Fitting a helical minibinder to a DUF1893 protein

How does a small protein hold on to a surface that is partly oily and partly charged? The site on this DUF1893 domain-containing protein from Bacteroidales sets leucine, proline and phenylalanine among lysines, arginines and acidic residues. Burying nonpolar groups is generally favorable, but taking water away from a charge is costly unless a partner replaces it.

The target sequence is: MDKLTIVTASGETITANEMGIKALRRIYKERREVLRGATVTDIIIGKGAACFLICGGIKHLNVDVISRAGLDMLQKAGIPVCPKQIVPMIINRKNDGQCPIENLLRETFDAEEGIKKISAFFNDEYSV

The starting binder, 63 residues long, is: QDELIKEIIKENQDKFIEFFEKLSEYPRGSKEREKLIKEYAKKVGVSEEIFKEALKELREEYA

This is the structural model for those sequences.
């Protein structure tokens, strides 16, 4: 099963299985236009991924698990979200604390500001 | 060795978060970013080389 599925506004289906938000970061950087008006399906969405989805201009999100912070950001941006489960925070893979991207963005409520902090975290560049 | 890097990250989570918040204020590759690396390596109590290894581990783990 693919982790990330993007059905573009034109009906093209893009799939990816990279771990974490790696696939979404790559698609945003290399093919940002495919997000505009897209229906996105993913397994886990936190605040970091929400920033990319908002700035990418998606139409709709289907997700198994979403953090409260991620959901709040998407809803404020007017993006419909169909979660199976809402959790207080995304926990890291070691199950010993909050995901560092969730923590980094804890006081960030603007998606463009979030992308700047994520760019610094990964030592990369993501346009806004 | 990798275990030591992971322990440094675990014990200094707040300092790493603060570091990334400040880092985001400056362009990639800037002198200001280099100064921040030196400053936070000192705050964490490790060499710059160890601090950079911790950054690499963080980035790889949460990529």
């Amino acid at each position: 099963m693919d982790k990330l599925t993007i059905v573009t506004a034109s009906g093209e289906t893009i799939t990816a299985n990279e771990m974490g938000i790696k696939a979404l970061r790559r698609i945003y950087k290399e093919r940002r236009e495919v997000l505009r008006g897209a229906t996105v399906t993913d397994i886990i969405i936190g605040k970091g991924a929400a920033c990319f989805l908002i700035c990418g201009g998606i139409k709709h999100l289907n997700v198994d698990v979403i953090s409260r912070a991620g959901l709040d950001m998407l809803q404020k941006a007017g993006i419909p979200v169909c979660p199976k489960q809402i959790v207080p925070m995304i926990i890291n893979r070691k199950n010993d604390g909050q995901c560092p991207i969730e923590n980094l963005l804890r006081e960030t409520f603007d998606a463009e500001e979030g992308i700047k902090k994520i760019s610094a975290f990964f030592n990369d560049e993501y346009s806004v | 060795q990798d275990e030591l890097i992971k322990e440094i990250i675990k014990e200094n989570q707040d300092k790493f978060i603060e570091f990334f918040e400040k880092l985001s204020e400056y362009p990639r590759g800037s002198k200001e970013r280099e100064k921040l690396i030196k400053e936070y390596a000192k705050k964490v109590g490790v060499s710059e080389e160890i601090f950079k290894e911790a950054l690499k581990e963080l980035r790889e783990e949460y990529a």

None of these binders has been made or assayed, so all structures and binding effects are predictions. Each step makes substitutions in the parent sequence, meaning the best design so far, and is compared with it.

What do F20V and R28I do? The binder's F20, in helix 1, rests on target L104 and F121, while its loop residue R28 lies against target N123 and D124, hydrogen-bonding to the N123 backbone. The pair comes out behind in the prediction, with no dependable bound structure. Either substitution could be responsible.

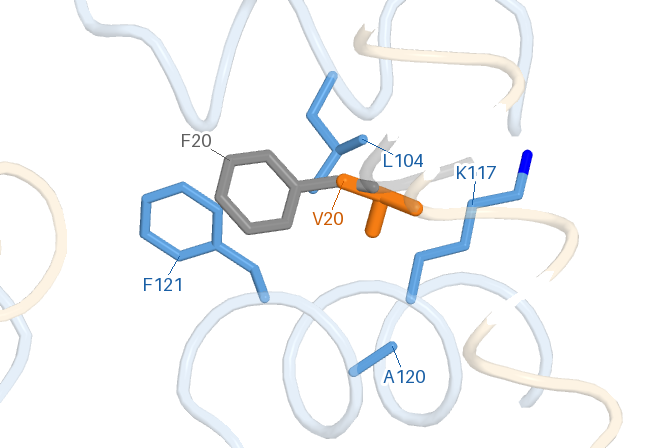
F20V beside target L104, K117, A120 and F121, with the old side chain gray, the new one orange and target residues blue. Each close-up shows one of several predicted models, with close polar atoms joined by dashes; the text counts only contacts that most of the models share.

How about E21I with Y62L? Binder E21 forms a salt bridge with target R106, and Y62, in helix 3, sits against target N92, P100 and F121. This step lands far behind in the prediction, and the binder cannot be placed reliably. Isoleucine cannot pair with a charge, and leucine offers less surface than tyrosine, so both may contribute.

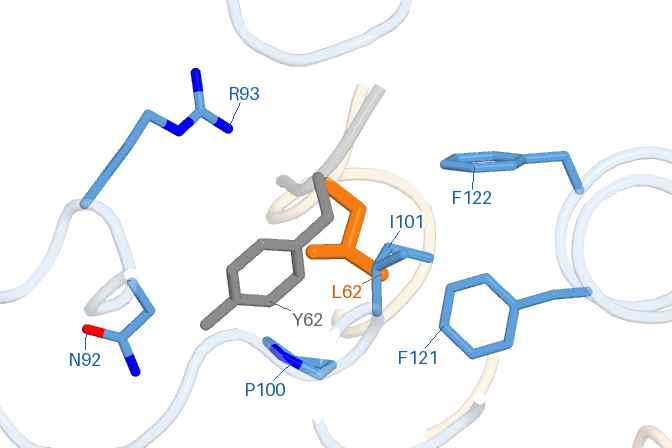
Y62L among target residues including N92, P100 and F121.

What does E61Y do alone? Binder E61 hydrogen-bonds through its backbone to target R93. The prediction puts the variant behind, with its placement uncertain. A backbone bond needs no particular side chain, so that contact does not explain the result, though a negative charge may suit the target's basic loop.

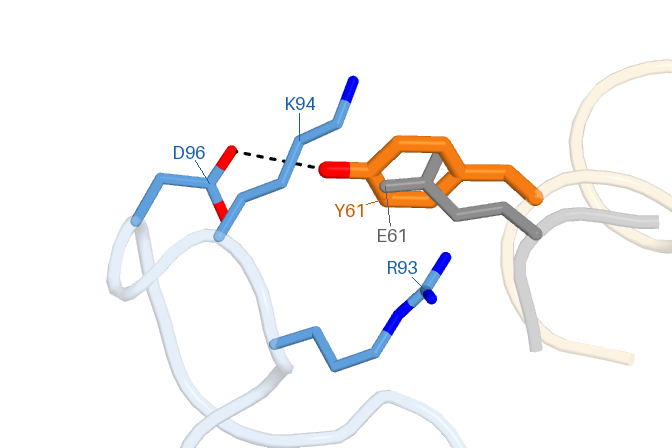
E61Y near target R93, K94 and D96.

What happens with E21D, L23H, R33F and Y62E? Binder E21 pairs with target R106, L23 and R33 both meet target A120, and Y62 covers target N92, P100 and F121. The combination comes out far behind, and no convincing complex is predicted. One plausible cost is putting a charge where a ring lay on nonpolar surface.

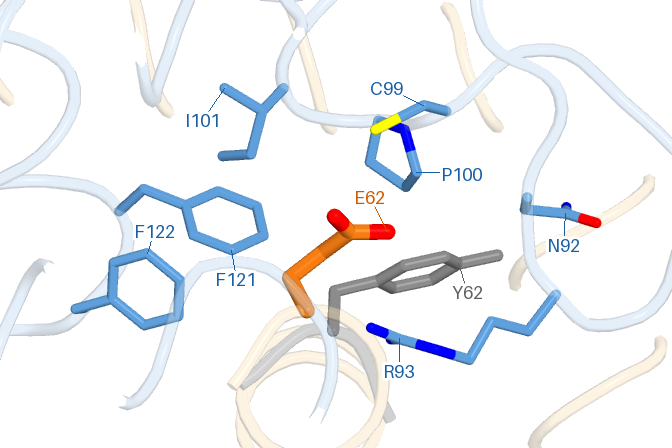
Y62E with target residues including N92, P100, F121 and F122.

Does Q13M matter? The binder's Q13, in helix 1, has no consistent contact with the target. This single substitution comes out far ahead in the prediction and enters the parent sequence. M13 just brushes target P100, and binder I17 now settles on that proline too. The added contact is modest for so large an effect, but a flexible, nonpolar methionine may extend the helix's oily face and help seat it.

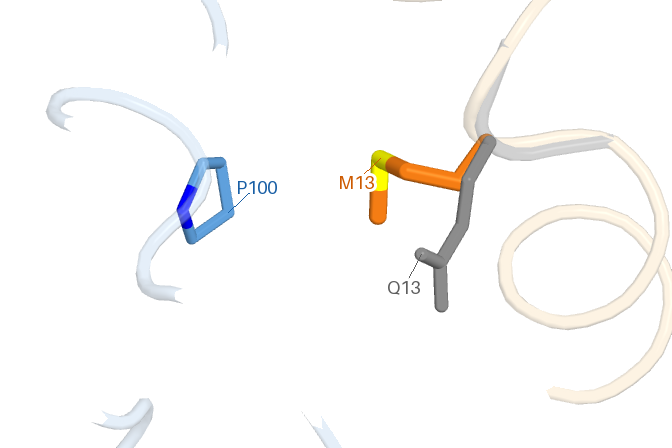
Q13M next to target P100.

What about F20V, R28L and G29N? In the new parent, F20 leans on target F121, R28 runs along target N123, D124 and E125, and G29 has no lasting partner. The trio falls far behind in the prediction. V20 touches target L104, A120 and F121, L28 keeps arginine's neighbors, and N29 stays unengaged. Elsewhere binder F16 gains target F121, but binder I17 and L23 lose target P100 and A120 respectively, and binder E21 moves its salt bridge from target R106 to K117. That pattern suggests a less favorable seating of helix 1.

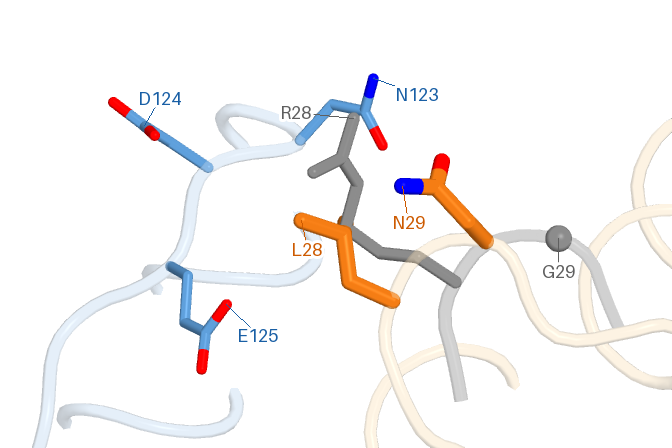
R28L and G29N alongside target N123, D124 and E125.

How do E21S, R33Y and L58F fare? Binder E21 bridges to target R106, R33 grazes target A120 and N123, and L58 lightly meets target F121. They come out far behind, without a trustworthy predicted complex. Losing the charge pair may matter, as may the bulk of the new rings.

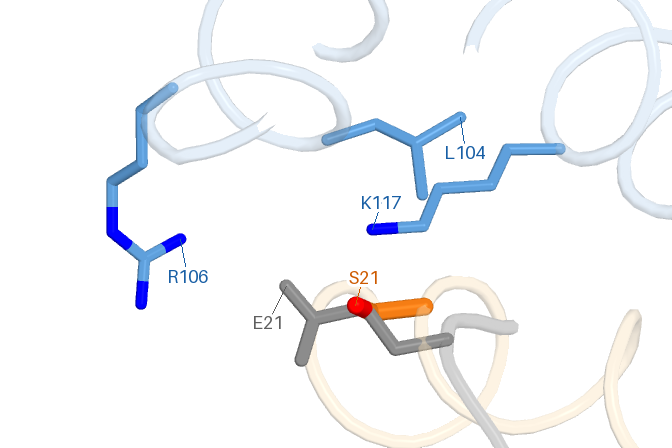
E21S near target L104, R106 and K117.

What follows from K6E, F20M, R28E and R59M? Binder K6 sits near the like-charged target K94, F20 contacts target F121, and R28 lines target N123 through E125. Binder R59 rests on target F121 and F122 and hydrogen-bonds to the backbone of A120 and F121. The prediction leaves this variant far behind, its position unresolved. Any relief of repulsion seems outweighed, perhaps because methionine cannot make arginine's hydrogen bonds or because E28 would face acidic residues.

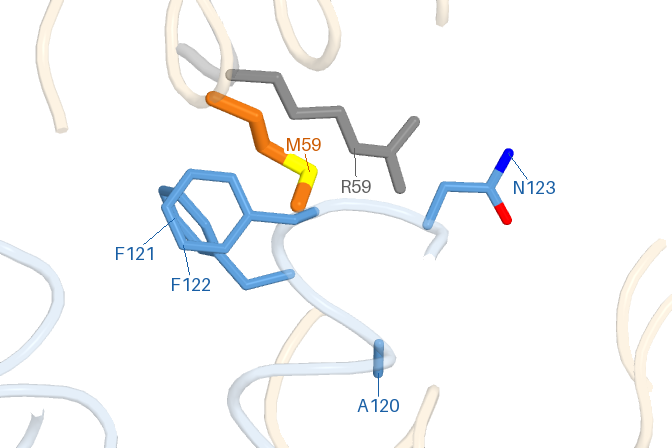
R59M, overlaid on the parent's pose, with target A120, F121, F122 and N123.

What is the effect of I5L and L23M? Binder I5 makes no regular target contact, while L23 lies on target A120. The pair comes out ahead in the prediction, and both are carried forward. L5 stays off the interface and M23 only skims A120, but binder F20 regains target L104. A small adjustment in the packing of helix 1 is a possible reason, though neither substitution can be credited separately.

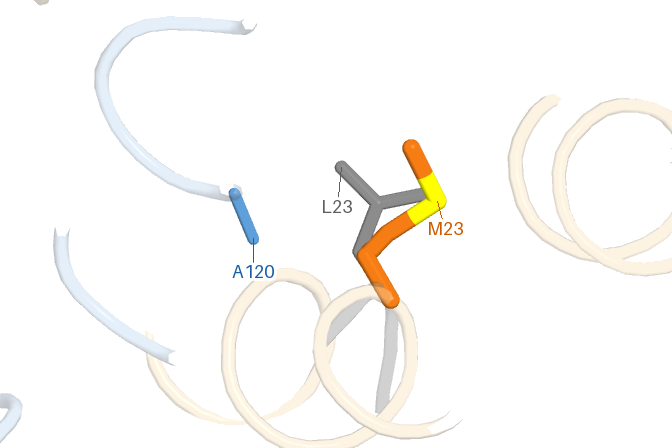
L23M beside target A120.

Where do R28K, R33K, R59K and E61L lead? Binder R28 hydrogen-bonds to the target backbone at N123, as R59 does at A120 and F121. Binder R33 brushes target A120 and N123, while E61 bonds through its backbone to target R93 and touches K94. The result is far behind in the prediction, with no clear binding arrangement. Lysine keeps arginine's charge but lacks its flat, branched set of hydrogen-bond donors, which may matter here, as may the loss of E61's charge.

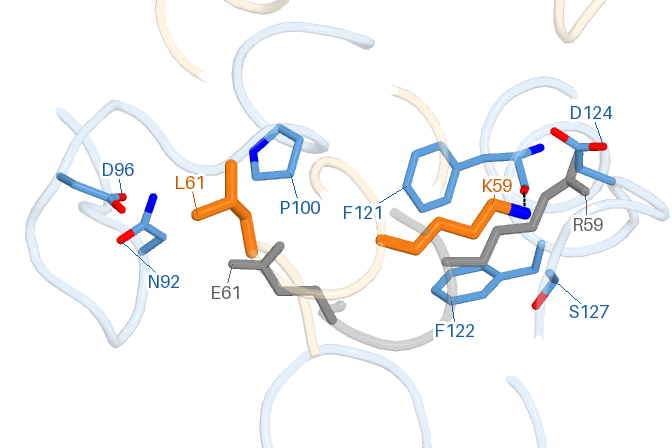
R59K and E61L with target residues including N92, F121, F122 and D124.

And E21A, L58Q and A63G? Binder E21 pairs with target R106, L58 presses on target F121, and the terminal A63 sits loosely by target M19, K22, R25, R93 and F122. This step comes out far behind, and its predicted placement is unreliable. It removes a charge and trims nonpolar surface, either of which could be costly.

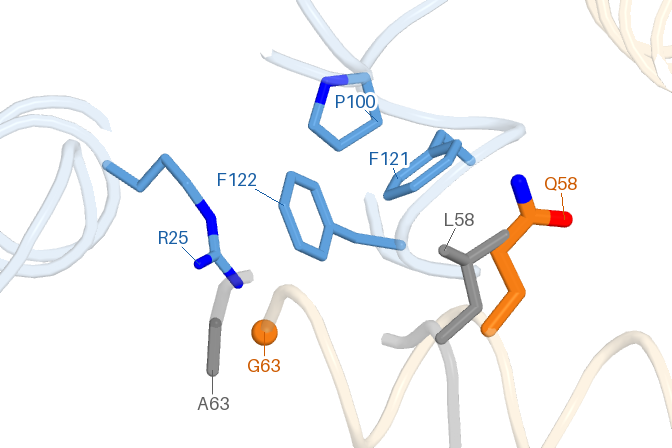
A63G and L58Q near target R25, P100, F121 and F122.

What if F20V is paired with R33Q? Binder F20 covers target L104 and F121, and R33 only just reaches target A120 and N123. The variant comes out behind in the prediction. V20 contacts target L104, A120 and F121, while Q33 loses touch with the target. Valine may fill the space less well in this parent, but the contacts do not settle the cause.

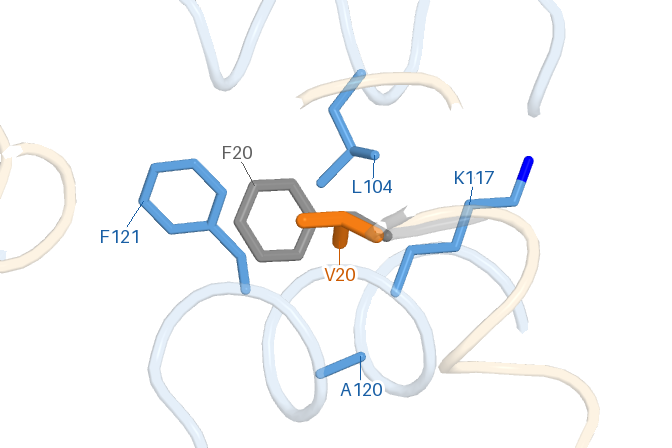
F20V among target L104, K117, A120 and F121.

How do R28L, G29N and R33Q behave together? Binder R28 bonds to the backbone of target N123 and lies against N123 and E125, G29 is unengaged, and R33 grazes target A120 and N123. The prediction puts this set ahead, and it becomes the parent sequence. L28 spreads across target N123, D124 and E125, N29 brushes N123, and Q33 has no stable partner, while binder R59 leaves N123. These contacts offer no clear explanation. All three substitutions appeared earlier in losing sets containing F20V, which suggests that valine contributed to those losses.

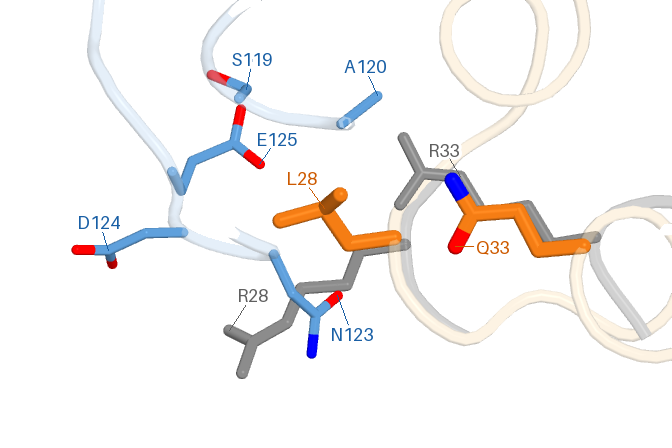
R28L and R33Q with target S119, A120, N123, D124 and E125.

What comes of F20H, L28R and R59M? Binder F20 sits on target L104, A120 and F121, L28 follows target N123 through E125, and R59 bonds to the target backbone at A120 and F121. The design drops far behind in the prediction and finds no well-defined position. Since earlier parents carried R28, the likelier costs are a polar histidine on an oily patch and the loss of R59's hydrogen bonds.

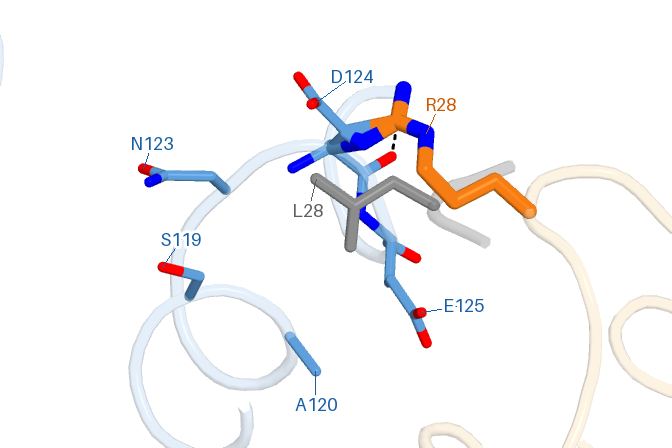
L28R near target S119, A120, N123, D124 and E125.

What do I17M, E21Y, E61Y and A63M bring? Binder I17 contacts target N103 and L104, and E21 pairs with target R106. Binder E61 skims target K94, as A63 does target M19, I21, K22, R25 and F122. They come out far behind, with no credible predicted complex. E61Y has already lost alone, and giving up the salt bridge may add to the cost.

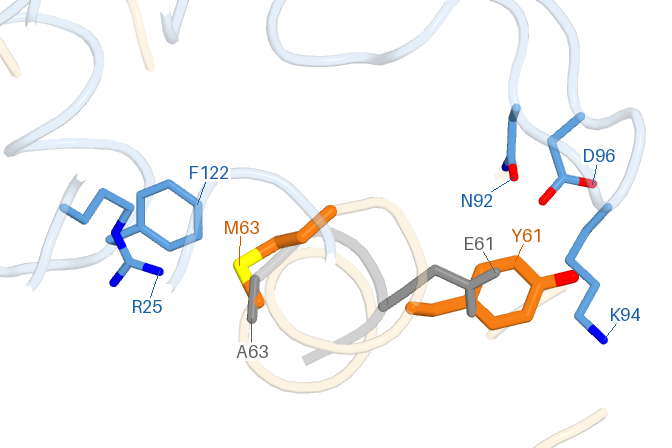
A63M and E61Y, overlaid on the parent's pose, with target R25, N92, K94, D96 and F122.

How about Q1N, F19L, F20V and E25K? Of these binder residues, only F20 steadily touches the target, at L104, A120 and F121. The set comes out ahead in the prediction, and all four join the parent sequence. V20 keeps the same partners, binder N29 gains a hydrogen bond to target N123, and binder R59 meets N123 again. Valine's effect apparently depends on its surroundings. The neighboring F19L or the remodelled loop might accommodate it, but no variant isolates the cause.

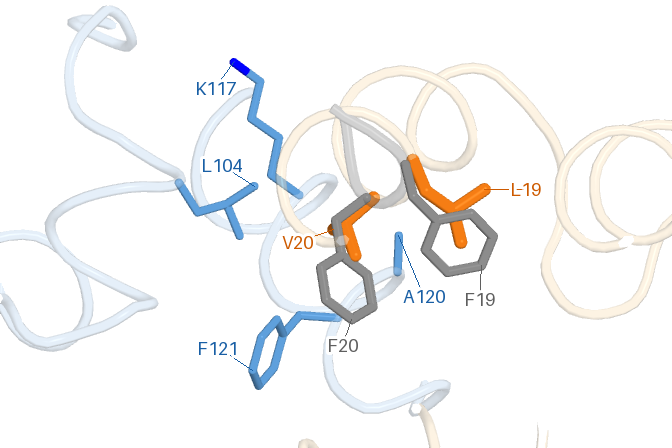
F20V and F19L beside target L104, K117, A120 and F121.

What happens with I17F, E21G, S24Y and A63D? Binder I17 rests on target P100 and L104, E21 bridges to target R106, S24 meets target K117, and A63 grazes target M19, K22, R25 and F122. This step comes out behind in the prediction. F17 adds target N103, Y24 hydrogen-bonds to target E113 and lies along K116 and K117, and D63 forms a salt bridge with target R25 while resting on K22 and F122. However, G21 has no partner, and binder Y62 loses target F121. Those losses, plus glycine's tendency to loosen helices, may outweigh the additions.

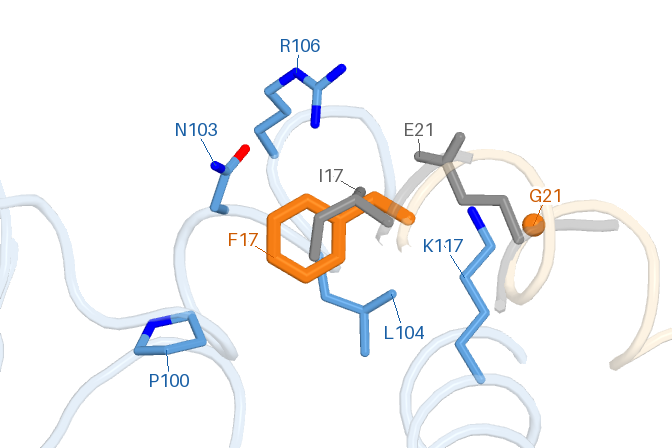
I17F and E21G with target P100, N103, L104, R106 and K117.

The best design overall carries Q1N, I5L, Q13M, F19L, F20V, L23M, E25K, R28L, G29N and R33Q. It comes out far ahead of the start in the prediction, with a confidently modelled interface.

Its sequence is: NDELLKEIIKENMDKFIELVEKMSKYPLNSKEQEKLIKEYAKKVGVSEEIFKEALKELREEYA

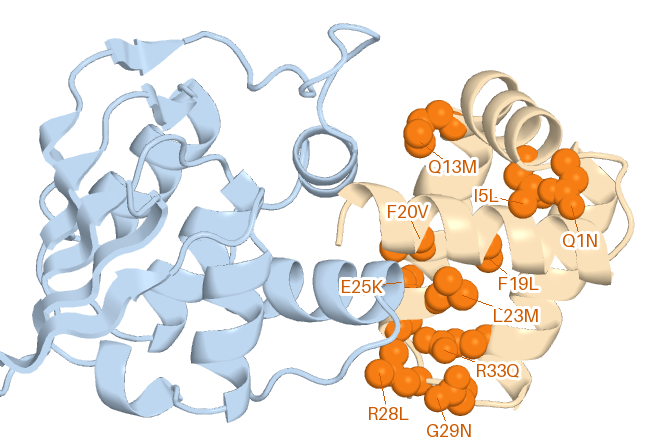
The final complex, with the target pale blue, the binder pale orange and side chains that differ from the start as orange spheres.

For this target, the predictions favor a nonpolar face on binder helix 1, with M13, I17 and V20 spanning target P100, L104, A120 and F121. Methionine at position 13 is the only gain traced to a single substitution. Position 20 takes phenylalanine or valine, with valine favored only in some company. On binder helix 3, the nonpolar L58 and aromatic Y62 converge on target F121. In the binder's loop, leucine at 28 and asparagine at 29 suit target N123 through E125, at least alongside R33Q.

Around that core, the predictions favor keeping binder E21 opposite target R106, and binder R59 against the target backbone at A120 and F121. Every step replacing binder E21, L58, R59 or Y62 comes out behind, although each also changes other positions. The results likewise argue against tyrosine at binder position 61, against polar or charged replacements on the oily face, and against trading central contacts for new ones at the rim.